The binder covered a mostly helical surface on a GPP34 family phosphoprotein from Micrococcaceae, where hydrophobic patches lay among basic side chains. It was a 79-residue minibinder with an acidic tail dotted with phenylalanines. Nothing here was measured: all structures and effects on binding were predicted.

Target sequence: MTDSQLHLVHSFALLGLRRDGRLAVSAAAFDCGLAGALLAELNAAGRIGLKDGRVVVLDGSPLGAALPDRALERIKAEGKPRYPVWWVLRLGSVGLREAVLRELVQQGEVRAEEVRVLGIFPSERFPEADPAPERRLRTRLLAVLDGTADPAPGDATLVALCRAAGLLHRELDATPQERVTELAVGNWATVAVHRAIEELSYVWVG

Starting binder: MPITLKQFVKLAFKELMKGKISESDFLMLFLVLQEIGDDDAMSQFAMLYYFYRADRDDDDDDDDDDFDFDFFDDDDDDR

This is the structural model for those sequences.
Amino acid sequence: MTDSQLHLVHSFALLGLRRDGRLAVSAAAFDCGLAGALLAELNAAGRIGLKDGRVVVLDGSPLGAALPDRALERIKAEGKPRYPVWWVLRLGSVGLREAVLRELVQQGEVRAEEVRVLGIFPSERFPEADPAPERRLRTRLLAVLDGTADPAPGDATLVALCRAAGLLHRELDATPQERVTELAVGNWATVAVHRAIEELSYVWVG
Amino acid sequence: MPITLKQFVKLAFKELMKGKISESDFLMLFLVLQEIGDDDAMSQFAMLYYFYRADRDDDDDDDDDDFDFDFFDDDDDDR
């Protein structure tokens, strides 16, 4: 399957990992971004949308991709309309990162590496197995940002997700504000990611 | 095998949702996490606490099933 919509969550994850396998942003920002990628994928595929600002199912049929389909099933099972921020936090807090990273391991994009926190608590890192896919992705997004390439499906959303999560700082700072805003237009999932991260930062500042 | 700090946060959150510990008790865990400085566990805590607060302000809290941390587990999770 080579549909770029089915790869959005994987592309975001690759951009959010440093070469040594540590997260490039806070765990909260990373997890919210992954959740936003799933919502954006489902929205682009016509499965979910907004009604009165709340997420509703428009078409319950599966996409054929494991993680978006699981998210869709849970949105269906919830039954009650919820705000996008609620879904970002719900999906991002229930094992999404681990599932995405395992898929990347299975695809050969990263490898799993065990480390110890405080010498006793097991944890994992996911260093890149091959840096070329991430480099090509970054180069493509830079061309989209500077206007030398037209966005492929999903590129605008991926840029907006990166902006919301705090990825691609230098590239976004070097890009005219109106270009960045233009890419993010009509993308309620990426707005929800930004708001979720912002809400979390207020809770724990002090 | 020892559990991760993140897993411990998830267990504590389940106790909070069941009413077996108070919100104050759960927040004490946050202070411990701040002392340790584990970003992953602190982020998990923050997301769960925000959800807890948002759910409390909604008419339909407490009627839902237990918070399912195995949401995306596709191994052998039959419930």

The binder's third helix laid M47, Y50 and F51 across the target's surface around W86, L89 and L200, while its tail set F72 among target residues including L38, L91 and L96. Each candidate carried two substitutions and was compared with the reference, the best design so far, which was initially the starting binder.

## Candidate 1: S43Y and F71V

The thing to know about S43Y with F71V is that the pair left the predicted interaction about as strong as before. In the third helix, binder S43 had rested on target A27 and A28, hydrogen bonding to the A28 backbone. Tyrosine kept both neighbours, reached L200 and hydrogen bonded to D31 instead. In the tail, valine gave up F71's contacts with target R74, R90, L91 and V94. The binder shifted and lost its salt bridges to target R97 and E98, so gains and losses may have cancelled. The reference stayed.

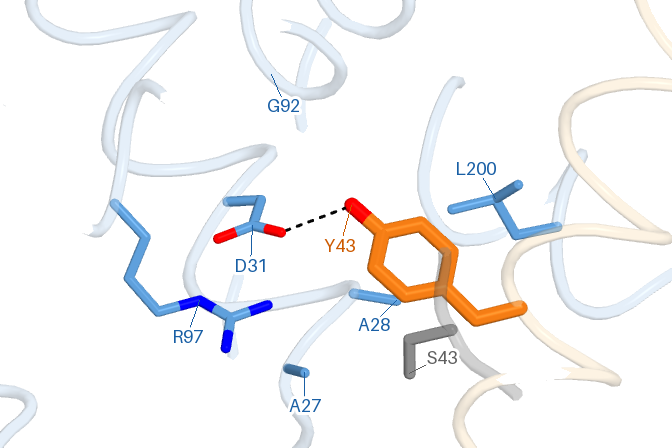
S43Y near target A27, A28, D31 and L200, with the old side chain gray, the new one orange and target residues blue. Each close-up shows one of several predicted models, with close polar atoms joined by dashes; the text counts only contacts that most of the models share.

## Candidate 2: L48R and D58E

Bearing L48R and D58E, the binder was predicted to bind less strongly. Both positions lay in the third helix, where L48 had grazed target S93 and D58 had formed a salt bridge with R82. Glutamate preserved the charge, whereas arginine added a positive one near a basic surface, making it the likelier culprit. The variant could not be placed reliably, so its contacts offered no test of this.

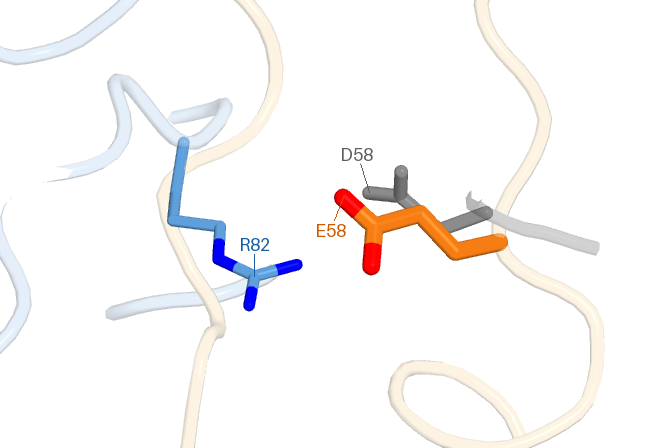
D58E beside target R82, with the variant laid onto the earlier design's pose.

## Candidate 3: K6G and D58N

Versus the reference, the K6G and D58N variant was probably the weaker binder. K6, in the binder's first helix, had paired with target E98, though it also sat near the like-charged R97. Asparagine removed the charge with which D58 had bound target R82. No dependable arrangement emerged, and either lost salt bridge could have mattered.

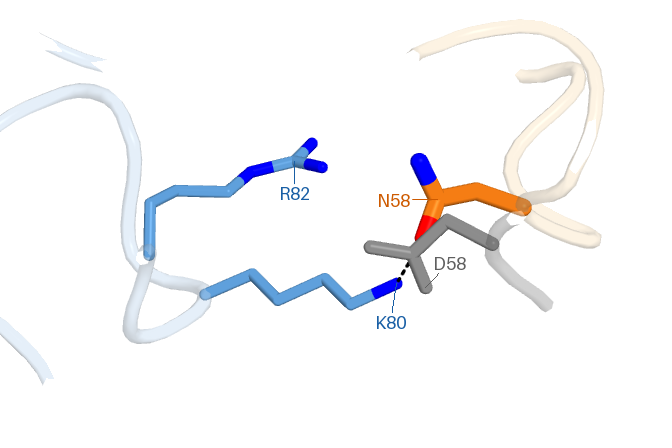
D58N near target K80 and R82.

## Candidate 4: S43I and D74Q

Together, S43I and D74Q weakened the modelled interaction and left the binder's position uncertain. Isoleucine lacked the hydroxyl that serine and tyrosine could offer near target A28 and D31. Glutamine removed a tail charge that had only brushed target R70. Their effects could not be separated.

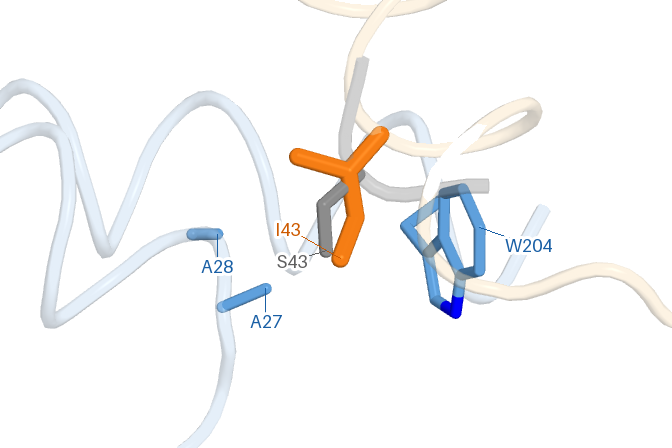
S43I near target A27, A28 and W204.

## Candidate 5: L5M and L48E

With L5M and L48E, the binder was expected to bind with about unchanged strength. Methionine in the first helix lay against target F121 as leucine had, and glutamate at 48 still only skimmed S93. Binder F72 gained a backbone hydrogen bond to target V94, but D73 approached the like-charged E98. Both substitutions seemed tolerated, and neither was kept.

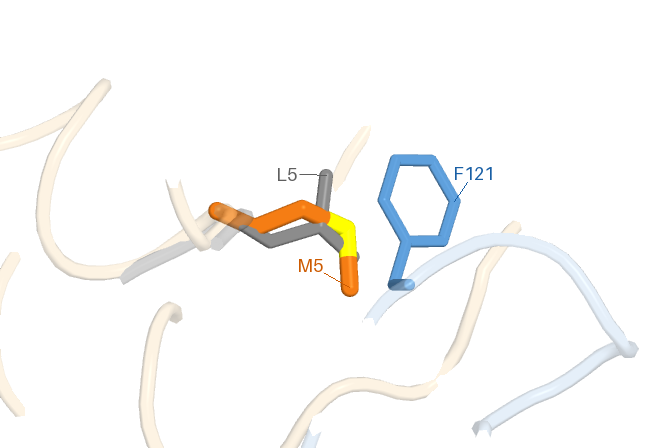
L5M beside target F121.

## Candidate 6: I36L and F72K

Against the reference, the I36L and F72K variant was probably the poorer binder, and it had no trustworthy placement. I36, in the binder's second helix, had hardly met target L118. F72, however, had filled a pocket lined by target L38, L67, A71, L91, V94 and L96. Putting a charge into that greasy site, beside R70, was the more plausible cause.

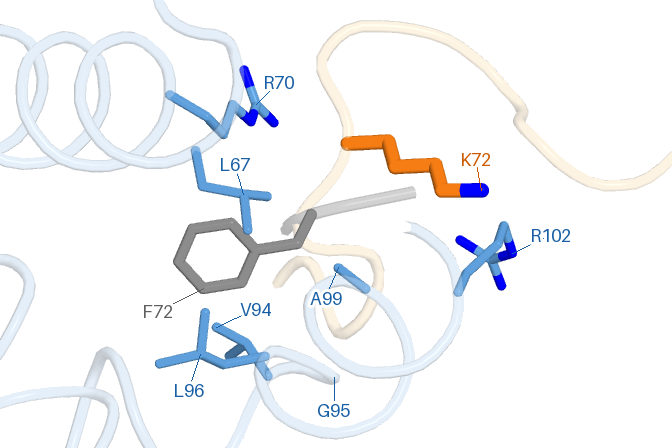
F72K among target L67, R70, V94 and L96.

## Candidate 7: Y50R and F72H

The point about Y50R with F72H is that the pair greatly weakened the predicted interaction. Binder Y50 had covered target L89, E199 and L200, and arginine put a charge on that largely hydrophobic patch. Histidine offered the F72 pocket a smaller, more polar ring. Two hydrophobic anchors were probably compromised at once, although the new contacts could not be established.

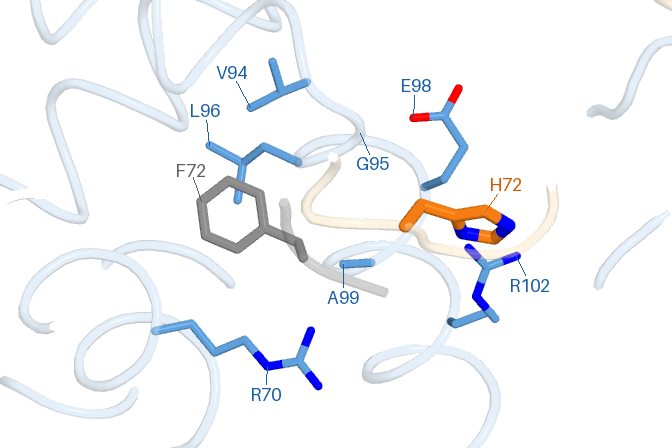
F72H near target R70, V94 and L96, with the variant laid onto the earlier design's pose.

## Candidate 8: S43W and F71L

Carrying S43W and F71L, the binder was predicted to hold the target less tightly, with no settled geometry. Leucine replaced the ring that had lain on target R74, R90, L91 and V94, but valine had been tolerated there in candidate 1. Suspicion therefore fell on tryptophan, which perhaps fitted near target A28 less well than the narrower, hydroxyl-bearing tyrosine.

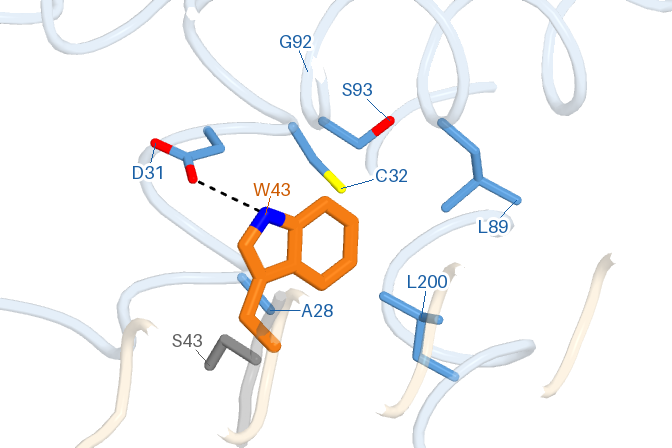
S43W near target A28, D31, G92 and L200.

## Candidate 9: A46G and D73G

Versus the reference, the A46G and D73G variant was probably an equally good binder. Glycine in the third helix lost alanine's contact with target W204 and only brushed L200 and V203. Tail position 73 remained marginal, near target R70. The salt bridge from binder D58 to target R82 also vanished, suggesting that it was dispensable here. The reference was retained.

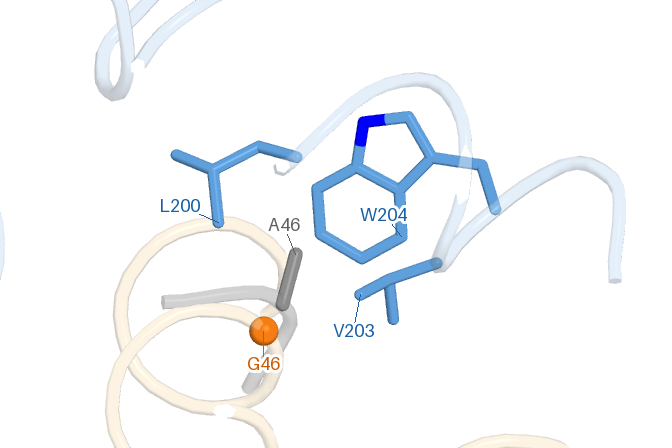
A46G near target L200, V203 and W204.

## Candidate 10: L5M and F67A

The combination of L5M and F67A weakened the computed interaction and gave no reliable complex. Methionine had already preserved the contact with target F121 in candidate 5. That pointed to the tail, where alanine was presumably too short to replace the F67 ring on target R90 and V94.

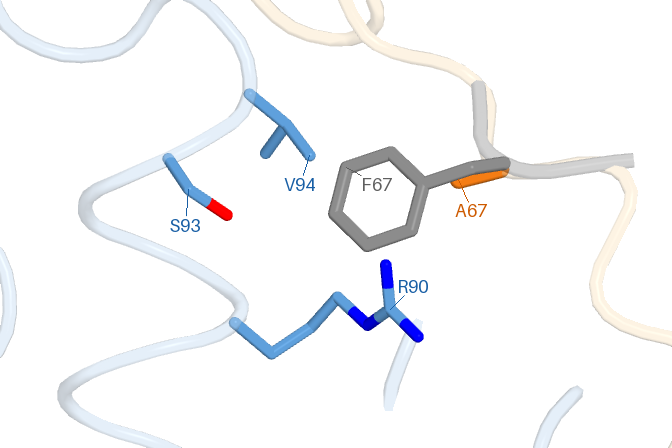
F67A near target R90, S93 and V94.

## Candidate 11: D40K and F72L

Bearing D40K and F72L, the binder was expected to bind less strongly. Lysine reversed the charge of D40, a third-helix residue that had paired with target R97. Leucine kept position 72 hydrophobic but offered its pocket less surface. With the binder's placement unresolved, repulsion and poorer filling both remained possible explanations.

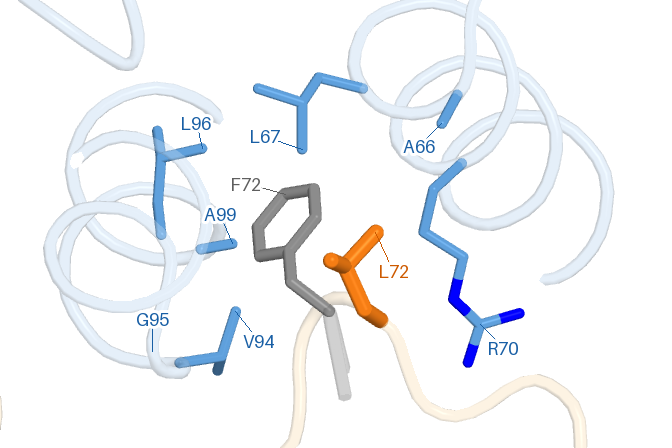
F72L among target L67, R70, V94 and L96.

## Candidate 12: S43D and D60E

Compared with the reference, the S43D and D60E variant was probably the weaker binder, and its orientation was unclear. D60E merely lengthened a tail residue that had grazed target K80. Aspartate at 43 seemed more disruptive, since it replaced a hydrogen-bond donor with a negative charge near target A28 and the acidic D31.

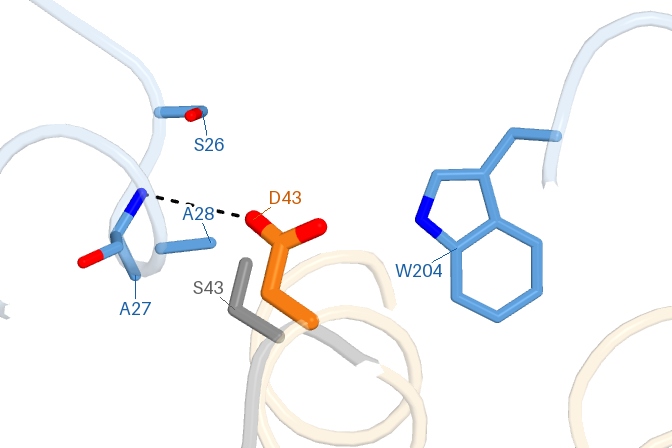
S43D near target S26, A27 and A28.

## Candidate 13: Q44L and A54M

The thing to know about Q44L with A54M is that the pair greatly strengthened the predicted interaction. Leucine traded glutamine's hydrogen bond to the target S93 backbone for nonpolar contact with that residue. Binder A54 had made no steady contact, whereas methionine reached target V85 and W86, and binder Y50 now also met V85. The third helix's hydrophobic face had apparently been extended, though neither substitution could be credited alone. This candidate became the reference.

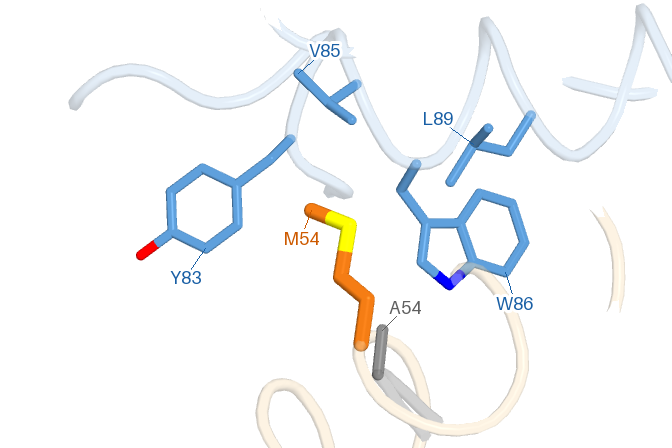
A54M near target Y83, V85, W86 and L89.

## Candidate 14: L5P and F71V

With L5P and F71V added, the binder was predicted to bind more strongly. Proline gave up leucine's contact with target F121. Valine lost F71's contact with target L91 but kept R74 and V94, and its backbone hydrogen bonded to R70. Binder D58 also gained a backbone hydrogen bond to target K80. The tail may have settled better, but F71V had brought no net gain in candidate 1, so the benefit may have depended on its companions. Both substitutions passed into the new reference.

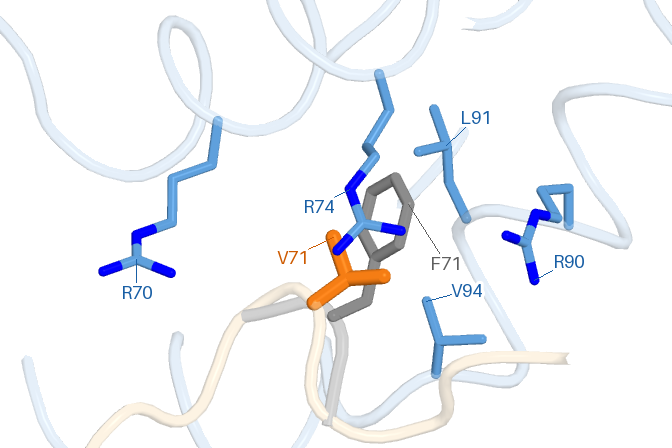
F71V near target R70, R74, L91 and V94.

## Candidate 15: T4S and D58E

Versus this reference, the T4S and D58E variant probably bound equally well. Near the binder's N terminus, neither T4 nor serine held a steady contact. Glutamate kept D58's salt bridges, by now to both target R54 and R82, and exchanged the K80 hydrogen bond for contact with Y83. This tolerance supported blaming L48R in candidate 2, although the background differed. Neither substitution was adopted.

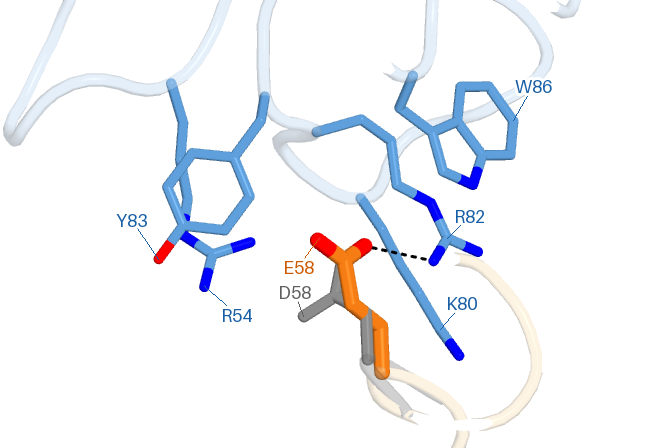
D58E near target R54, K80, R82 and Y83.

## Candidate 16: D40N and Y50I

Taken together, D40N and Y50I left the modelled interaction essentially alone. Asparagine replaced the salt bridge to target R97 with a hydrogen bond. Isoleucine kept target L89 and E199, lost V85 and L200, and gained V203. Position 50 thus seemed to need hydrophobic bulk more than a ring. The reference stood.

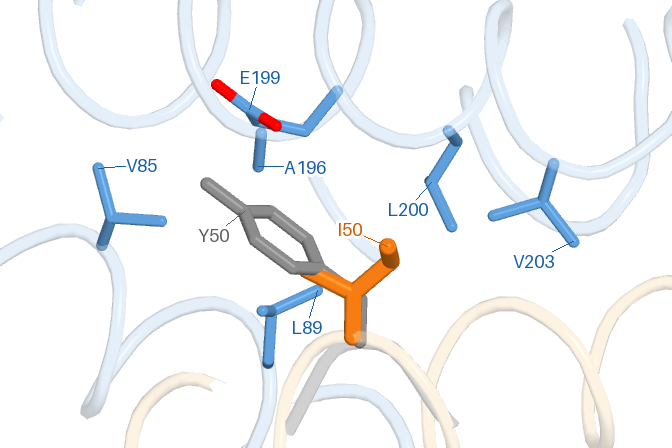
Y50I near target L89, E199, L200 and V203.

## What the target wanted

The best design was candidate 14, carrying L5P, Q44L, A54M and F71V. It was predicted to bind far better than the start, in a confidently modelled complex.

Final binder: MPITPKQFVKLAFKELMKGKISESDFLMLFLVLQEIGDDDAMSLFAMLYYFYRMDRDDDDDDDDDDFDFDVFDDDDDDR

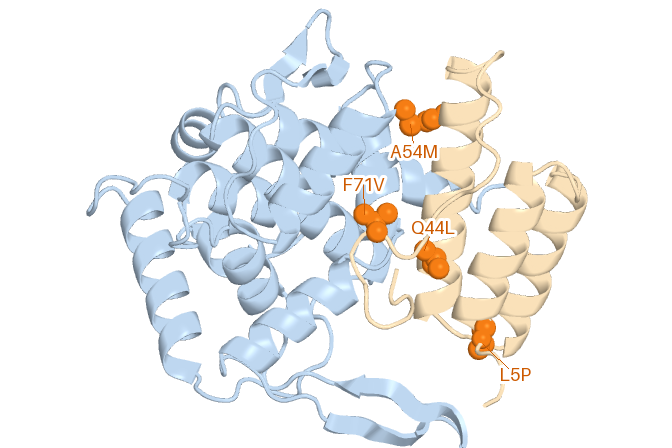
The whole final complex, with the target pale blue, the binder pale orange and side chains that differ from the start as orange spheres.

The predictions favored a hydrophobic face on the binder's third helix: L44 on target S93, M47 between A28 and L200, tyrosine or isoleucine at 50 on L89, and F51 and M54 against W86. In the tail they favored phenylalanine at 67 and especially at 72, where every replacement accompanied a predicted loss, while valine sufficed at 71. Around this core, binder D55, D58, D59 and D62 complemented target R82, and D40, D73 and D74 paired with target R97, R102 and R70. Position 43 accommodated serine or tyrosine.

As far as paired substitutions could show, the changes to avoid were positive charges at binder positions 40, 48, 50 and 72, smaller side chains at 67 and 72, and isoleucine, tryptophan or aspartate at 43.